The starting design is a helical minibinder of 92 residues, modelled against a nucleotidyltransferase domain protein from bacterium ADurb.BinA186.

Target sequence: MGVLDGSNVILGRRYIEQACSKIFSRYPEVECAYLFGSYAQKAATGKSDVDILIVGVPQGIKFFALGADLEDALHKTVDLHTYRELVKNEVFAKEILLEGVKIYEKREKRPILCETNY

Starting design: SRKKDLRRIRRLAKKFVKAKDEFEEVYKRAIKGDEERLESLVDKMKKLKKEIMEVIKKYPDLKEIAKQLNKQLKPAIKAYYKFIKKFKKRNQ

Predicted complex (target, then binder):
């Protein structure tokens, strides 16, 4: 059982996955999400942000509302990033490839990778 | 600071989306007596739009948010007035 008061708590990975999945299910544009940074490397402190990359981005105001929902669910600051940022930043892309942990995938039965290439 | 302003936009955005979703749920099942609740939700969305606009005017790259808010608010206002008209007819 993880500690949930939110002040200097270090979140457990399973808690992050469960809480985030509940939120992401309310945003059908989100195809999948990855945890990265200190939480993915099991190096987080009580002050660490939760770094999340999403593939499939809610439009406009919903993107910001999603960020707020994640912060409310986790009781932590969430740094929310998009796949478009990944494409533009090779250093960031390498970070995700080396340390990213998939924490959510929309229930679509199979990977959607072929669609992103077309 | 920009980081502080973006966090404020996130909080306001969540409240706006929640108010819009609640409006749609109430409107779908609206009966006589729901007029004040629907009006309150429209007023809340208008107020939240104003607050968001105050923050985003500092950031030209966020102007698309204003378009999104207008697209969502205008139909809610129209639906509210359509509902009021319907129940005024029933009361005559």
């Amino acid at each position: 059982m993880g500690v949930l008061d939110g002040s200097n708590v270090i979140l457990g990975r399973r808690y992050i996955e469960q809480a985030c999945s509940k939120i992401f299910s309310r945003y059908p544009e989100v195809e999948c999400a990855y945890l990265f940074g200190s939480y993915a490397q099991k190096a987080a402190t009580g002050k660490s942000d939760v770094d999340i990359l999403i593939v499939g981005v809610p439009q406009g105001i919903k993107f910001f509302a999603l960020g707020a929902d994640l912060e409310d669910a986790l009781h932590k600051t969430v740094d929310l990033h998009t796949y478009r940022e990944l494409v533009k930043n090779e250093v960031f892309a390498k970070e995700i490839l080396l340390e990213g942990v998939k924490i959510y995938e929309k229930r679509e039965k199979r990977p959607i990778l072929c669609e992103t290439n077309y | 600071s920009r980081k502080k302003d973006l966090r404020r936009i996130r909080r306001l955005a969540k409240k706006f989306v929640k108010a819009k979703d609640e409006f749609e749920e109430v409107y779908k099942r609206a009966i006589k007596g729901d007029e004040e609740r629907l009006e309150s939700l429209v007023d809340k969305m208008k107020k939240l739009k104003k607050e968001i606009m105050e923050v985003i005017k500092k950031y030209p790259d966020l102007k698309e948010i204003a378009k999104q808010l207008n697209k969502q608010l205008k139909p809610a206002i129209k639906a509210y007035y359509k509902f009021i008209k319907k129940f005024k007819k029933r009361n005559q």

The binder's first helix lies along a helical stretch of the target. Binder I9 and A13 rest on target F64, with A13 also touching I61 and A65, and binder V17 meets A65. Binder R10 lies across target F64, G67 and A68, forms a salt bridge with E71 and hydrogen bonds to the backbone of V78. Binder K14 pairs with target D69 and D72. From the third helix, binder I65 and L69 touch target F64 and I61, respectively.

All structures and changes in binding described here come from a computational model, and none has been measured.

## Design 1

What happens with I to Y at position 65, where the binder's isoleucine rests against target F64?

Prediction: Affinity is higher, and this becomes the best design so far. The tyrosine touches target F63 as well as F64, and its backbone hydrogen bonds to that of I61. Binder L62 also reaches F64, while K14 and V17 lose some packing. The added aromatic contact may help, as may the backbone bond, which does not in itself require tyrosine.

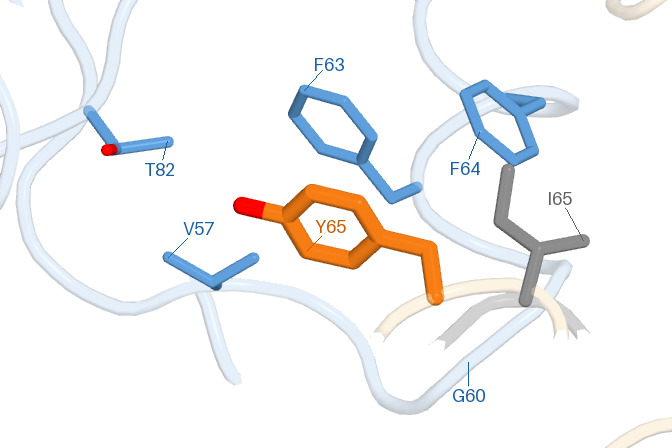
I to Y at position 65 near target F63 and F64, with the old binder laid onto the new pose, the old side chain gray, the new one orange and target residues blue. In every panel, a dashed line is a polar contact in that particular model; the discussion ignores those that don't recur across predictions.

## Design 2

Binder Q72 only grazes target I61. What does Q to H at position 72 do?

Prediction: Affinity is lower, so glutamine stays. Histidine makes similarly faint contact with I61, which explains little. Elsewhere, binder R7 loses a hydrogen bond to target T77, possibly through a small shift in the pose.

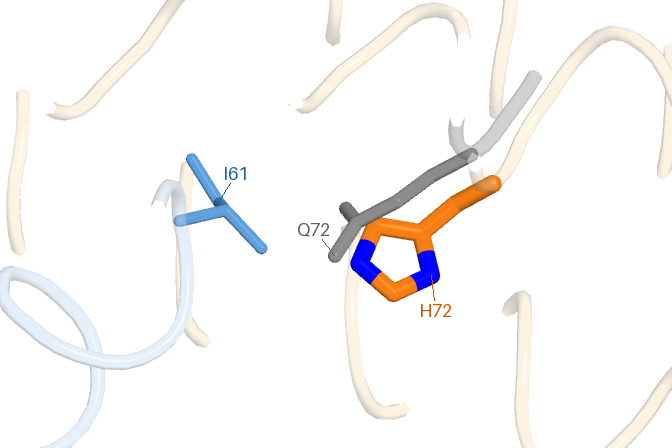
Q to H at position 72, beside target I61.

## Design 3

How does the binder fare with R to S at position 10, R to N at position 11, V to Y at position 17 and L to N at position 62? R10 links to target E71 and V78, R11 skims A68, V17 skims I61 and A65, and L62 touches F64.

Prediction: Affinity is much lower, and no reliable pose emerges. Serine is too short to replace arginine's links, a plausible cause, although any of the replacements could contribute.

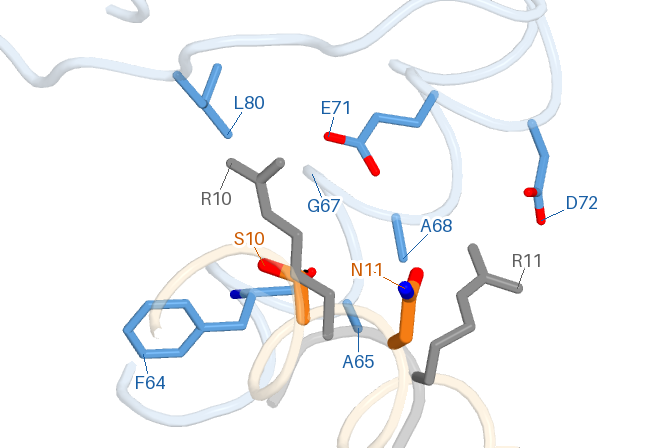
R to S at position 10 and R to N at position 11, near target F64, A68, E71 and D72.

## Design 4

What follows from R to E at position 11, I to M at position 52, L to D at position 69 and Q to L at position 72? Binder R11 lightly touches target A68, I52 and L69 lie against I61, and Q72 grazes it.

Prediction: Affinity is about the same, and the replacements are not kept. Binder E11 has no lasting contact, M52 still meets target I61, and L72 touches K62. The new aspartate rests on target G60 and I61 and hydrogen bonds to the I61 backbone. Gains and losses may cancel, or each may matter little.

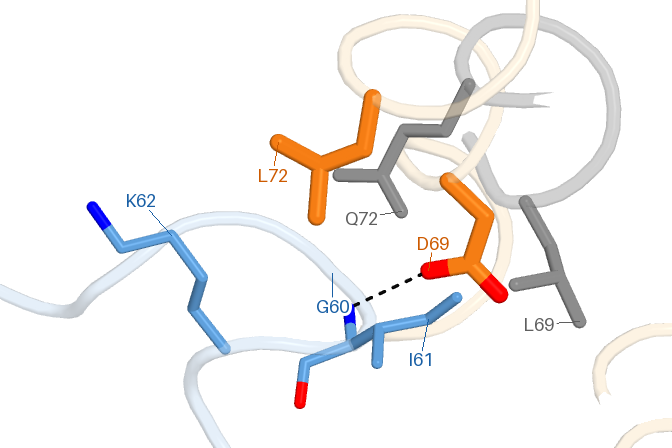
L to D at position 69 and Q to L at position 72, with target G60, I61 and K62.

## Design 5

Binder R11 makes only passing contact with target A68. What about R to Q at position 11 alone?

Prediction: This design has higher affinity and becomes the best so far. Glutamine hydrogen bonds to target D72. Its amide seems well placed to reach a carboxylate that the longer arginine, despite its positive charge, does not engage.

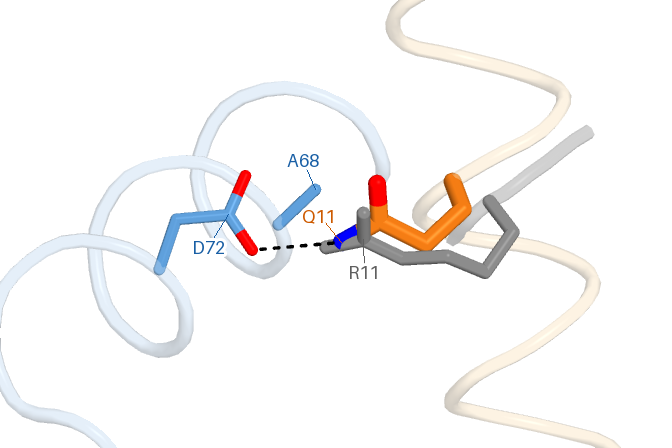
R to Q at position 11, with target A68 and D72.

## Design 6

What comes of R to E at position 10, Q to A at position 11, K to I at position 14 and L to M at position 62? Binder R10 pairs with target E71, Q11 bonds to D72, K14 pairs with D69 and D72, and L62 touches F64.

Prediction: Affinity is far lower, with no dependable pose. The replacements remove partners for the target's acidic side chains and add a negative charge near them. That mismatch is the likely reason, though no single replacement can be blamed.

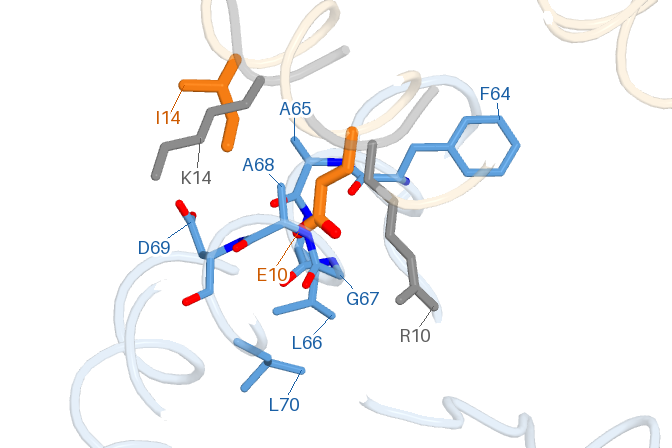
R to E at position 10 and K to I at position 14, laid onto the earlier design's pose near target F64, A68 and D69.

## Design 7

What is the effect of K to R at position 4, E to K at position 36, M to A at position 45 and Y to D at position 65? Of these binder residues only Y65 keeps contact with the target, at F63 and F64.

Prediction: Affinity is higher, and the whole set carries forward in the best design so far. Binder D65 touches F64, while the other new residues make no regular contact. Binder V17 now rests on target I61 and L69 extends to G60 and F64, while I52 and L62 lose their packing. The helices may settle more favorably, but this design alone cannot show which replacement matters.

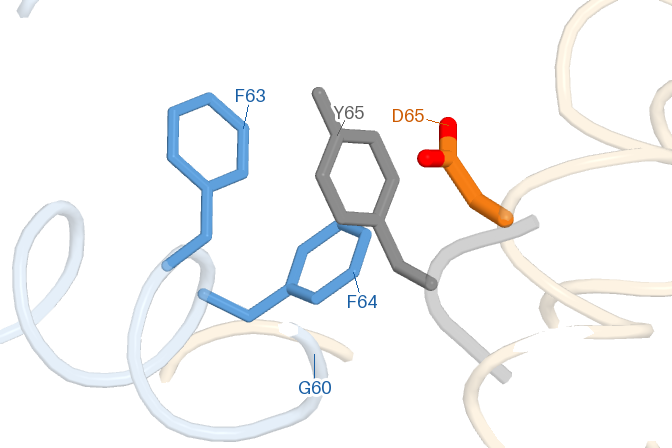
Y to D at position 65, with target G60, F63 and F64.

## Design 8

Binder I9 sits against target F64. How does I to W at position 9 turn out?

Prediction: The model gives much lower affinity and cannot place the binder with confidence. Tryptophan is hydrophobic too, but its broad, rigid ring system probably does not fit the space beside F64.

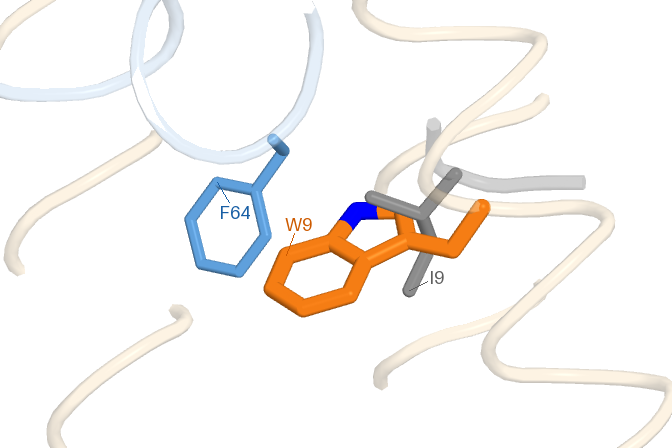
I to W at position 9, beside target F64.

## Design 9

What happens with Q to D at position 11, A to S at position 13, I to V at position 52 and L to F at position 69? Binder Q11 bonds to target D72, A13 and L69 both contact I61 and F64, and I52 skims I61.

Prediction: Affinity is far lower and the pose is uncertain. Aspartate could repel target D72, serine puts a hydroxyl against a nonpolar patch, and phenylalanine may crowd that patch. These effects cannot be separated here.

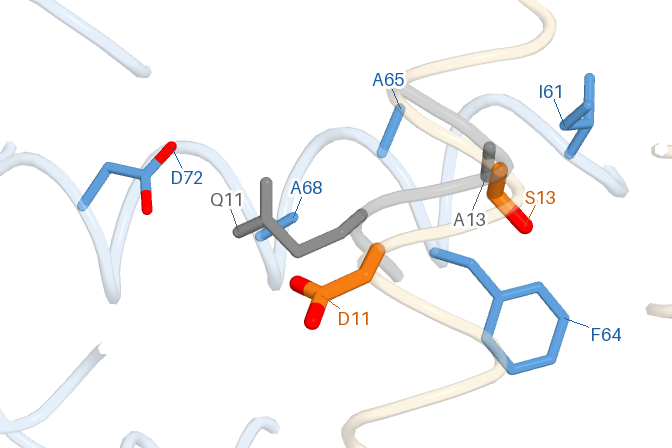
A to S at position 13 and Q to D at position 11, with target I61, F64, A65, A68 and D72.

## Design 10

Binder D65 touches target F64. What does D to Y at position 65 do, restoring the earlier tyrosine?

Prediction: Affinity is lower, so aspartate remains. Tyrosine again touches both F63 and F64, so the contacts do not explain the outcome. The comparison isolates a preference for aspartate in this background and suggests that it contributes to the gain in design 7. More aromatic contact is not necessarily an advantage.

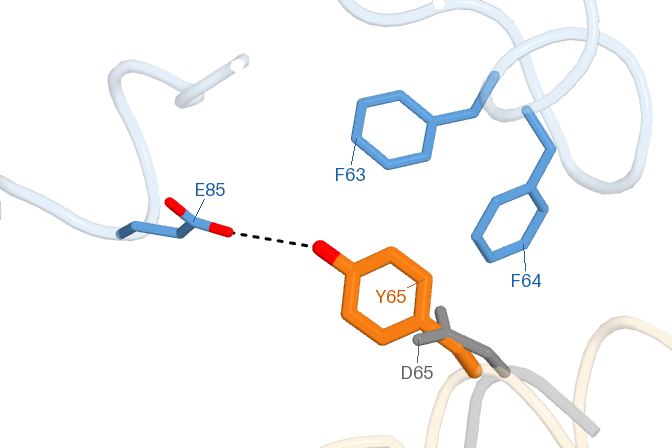
D to Y at position 65, with target F63, F64 and E85.

## Design 11

In the best design so far, binder Q72 rests on target I61 and hydrogen bonds to its backbone. How does Q to H at position 72 fare in this setting?

Prediction: Once more, affinity is lower. Histidine loses the hold on I61 and only brushes target Q59. Its stiffer ring probably cannot reach the backbone as glutamine's flexible amide does.

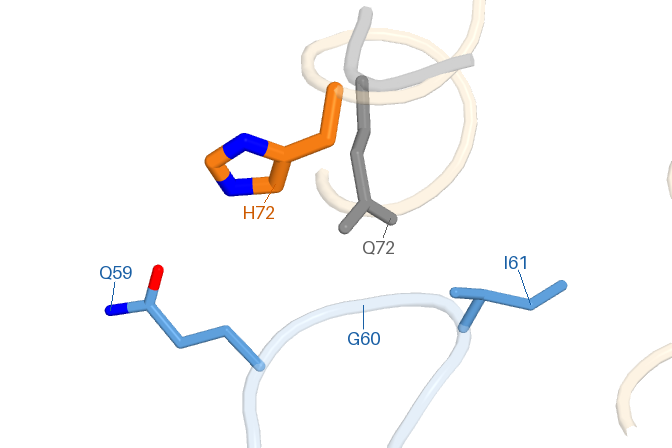
Q to H at position 72, with target Q59, G60 and I61.

## Design 12

What about Q to R at position 11, where the binder's glutamine hydrogen bonds to target D72?

Prediction: Returning to arginine gives much lower affinity. The bond to D72 disappears, leaving a glancing contact with A68. This agrees with design 5 and suggests that geometry counts for more here than opposite charge.

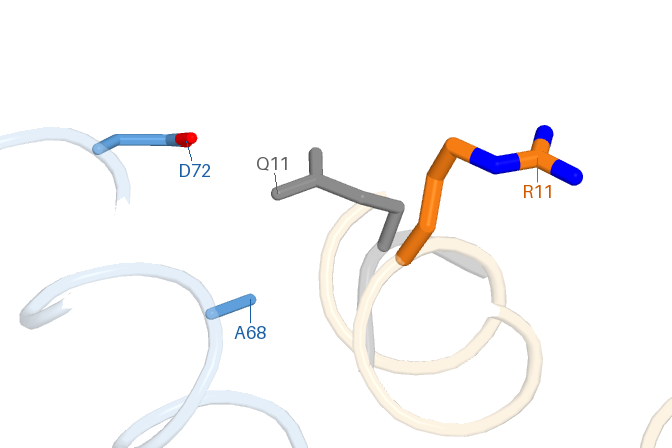
Q to R at position 11, with target A68 and D72.

## Design 13

Binder K71 has no lasting contact with the target. What does K to A at position 71 do?

Prediction: Affinity is essentially unchanged, and lysine is retained. Alanine makes no regular contact either, so this position appears to lie outside the interface despite adjoining binder Q72.

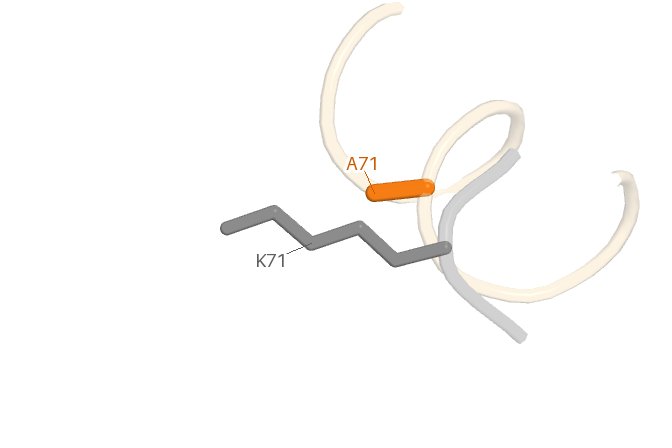
K to A at position 71, with no target residue near enough to be drawn.

## Design 14

What follows from Q to Y at position 11, the binder residue that bonds to target D72?

Prediction: Affinity is far lower. Tyrosine just skims target A68 and makes no bond to D72. Its hydroxyl can donate a hydrogen bond, but the long, rigid ring presumably holds it in an unsuitable place.

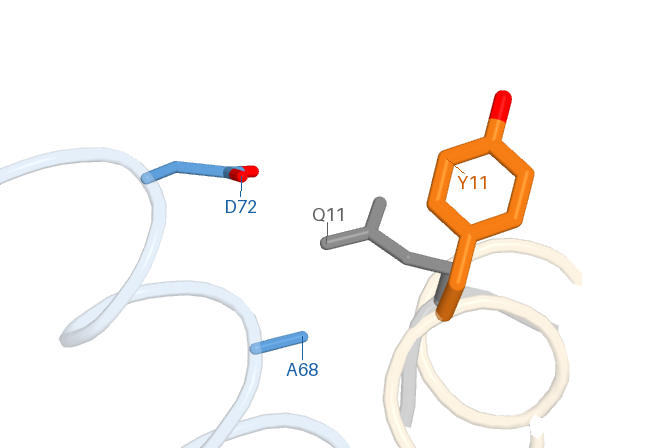
Q to Y at position 11, with target A68 and D72.

## Design 15

Binder R10 lies over target F64, G67 and A68 and links to E71 and the V78 backbone. What is the effect of R to W at position 10?

Prediction: Much lower affinity results, with no trustworthy pose. Tryptophan cannot form the salt bridge and is unlikely to follow arginine's slender path over G67. This single replacement supports the suspicion that losing R10 contributes to the outcomes of designs 3 and 6.

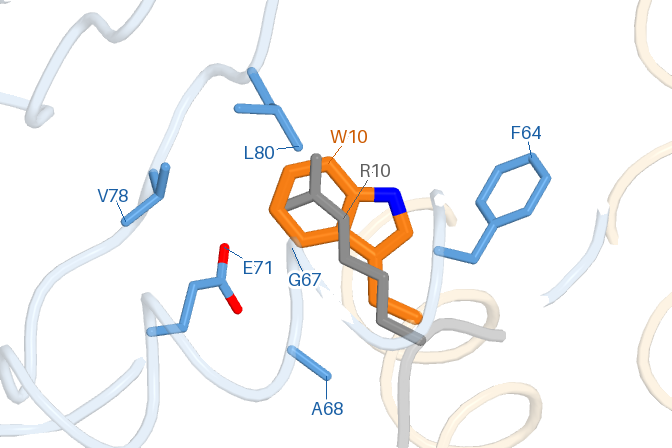
R to W at position 10, with target F64, G67, A68, E71, V78 and L80.

## Design 16

How does Q to R at position 72 turn out, where the binder's glutamine contacts target I61 and bonds to its backbone?

Prediction: Affinity is much lower. Arginine hydrogen bonds to target Q59 instead. Binder D65 loses contact with F64, while V17 gains contact with target A65. The new bond seems a poor exchange for the hold on I61, and the extra length may unsettle the third helix.

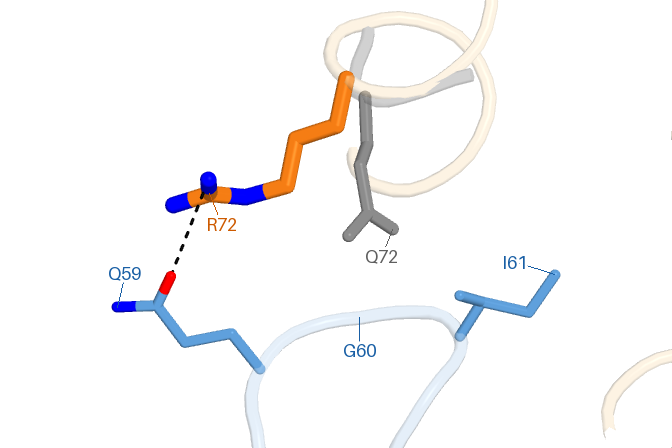
Q to R at position 72, with target Q59, G60 and I61.

## Design 17

What comes of R to L at position 10, Q to Y at position 11, A to F at position 13 and L to I at position 73? Binder R10 and Q11 engage target E71 and D72, A13 nestles against I61, F64 and A65, and L73 touches I61.

Prediction: Affinity is far lower, and the model finds no convincing pose. Tyrosine at position 11 is already costly alone. Leucine cannot supply arginine's polar links, and phenylalanine probably overfills alanine's space, though their shares are unknown.

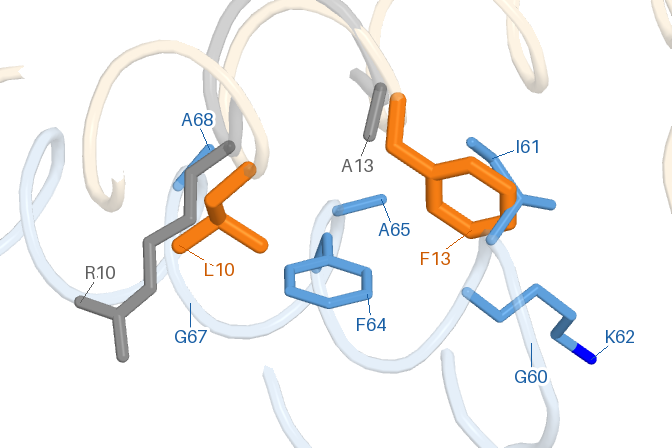
R to L at position 10 and A to F at position 13, laid onto the earlier design's pose near target I61, F64, A65 and A68.

## Design 18

Binder R7 lightly touches target E71 and T77. What happens with R to I at position 7?

Prediction: This design has lower affinity, so arginine stays. Isoleucine grazes target M1, E71 and T77, and binder K3 comes to rest on T77. The contacts say little, but losing a positive charge near E71 may matter.

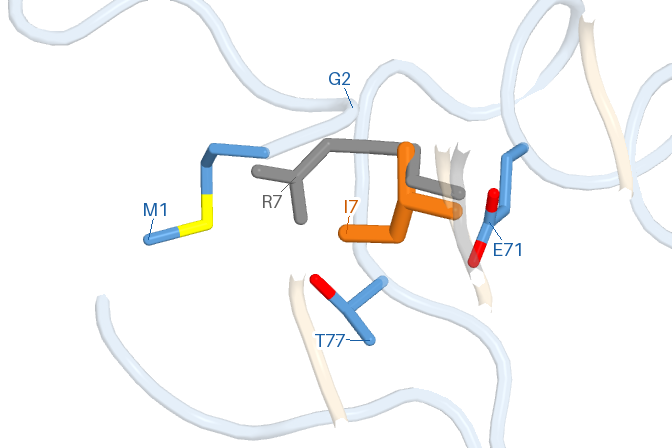
R to I at position 7, with target M1, G2, E71 and T77.

## What the predictions favor

The overall best is design 7, whose predicted affinity is much higher than that of the start and whose interface is modelled with confidence. It carries K to R at position 4, R to Q at position 11, E to K at position 36, M to A at position 45 and I to D at position 65.

Final design: SRKRDLRRIRQLAKKFVKAKDEFEEVYKRAIKGDEKRLESLVDKAKKLKKEIMEVIKKYPDLKEDAKQLNKQLKPAIKAYYKFIKKFKKRNQ

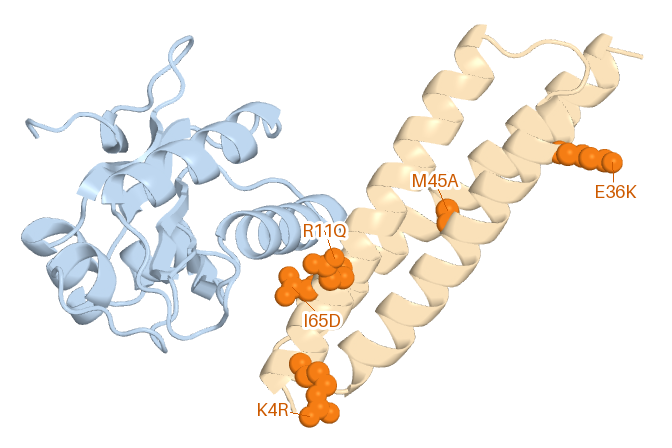
The whole final complex, with the target pale blue, the binder pale orange and side chains that differ from the start as orange spheres.

The predictions favor a close, mostly nonpolar fit around target I61 and F64, supplied by binder L6, I9, A13, V17, L69 and L73. Isoleucine is strongly preferred to tryptophan at position 9. Position 13 probably needs to stay small, although it is only ever replaced alongside other residues. At position 65, aspartate ranks above tyrosine, which in an earlier background ranks above isoleucine, so hydrophobicity is a poor guide there.

Along the target's acidic side, the predictions favor positive charges and well-placed hydrogen bond donors. Binder R10 reaches target E71 and the V78 backbone, with R7 nearby. Binder K14 pairs with target D69 and D72, and K3 with D49, though neither lysine is tested alone. Glutamine suits binder position 11, where it bonds to target D72, and position 72, where it bonds to the I61 backbone.

The replacements to avoid, by these predictions, are those that remove R10, put a bulky ring at position 9, or exchange either of those glutamines for arginine or a ring-bearing side chain.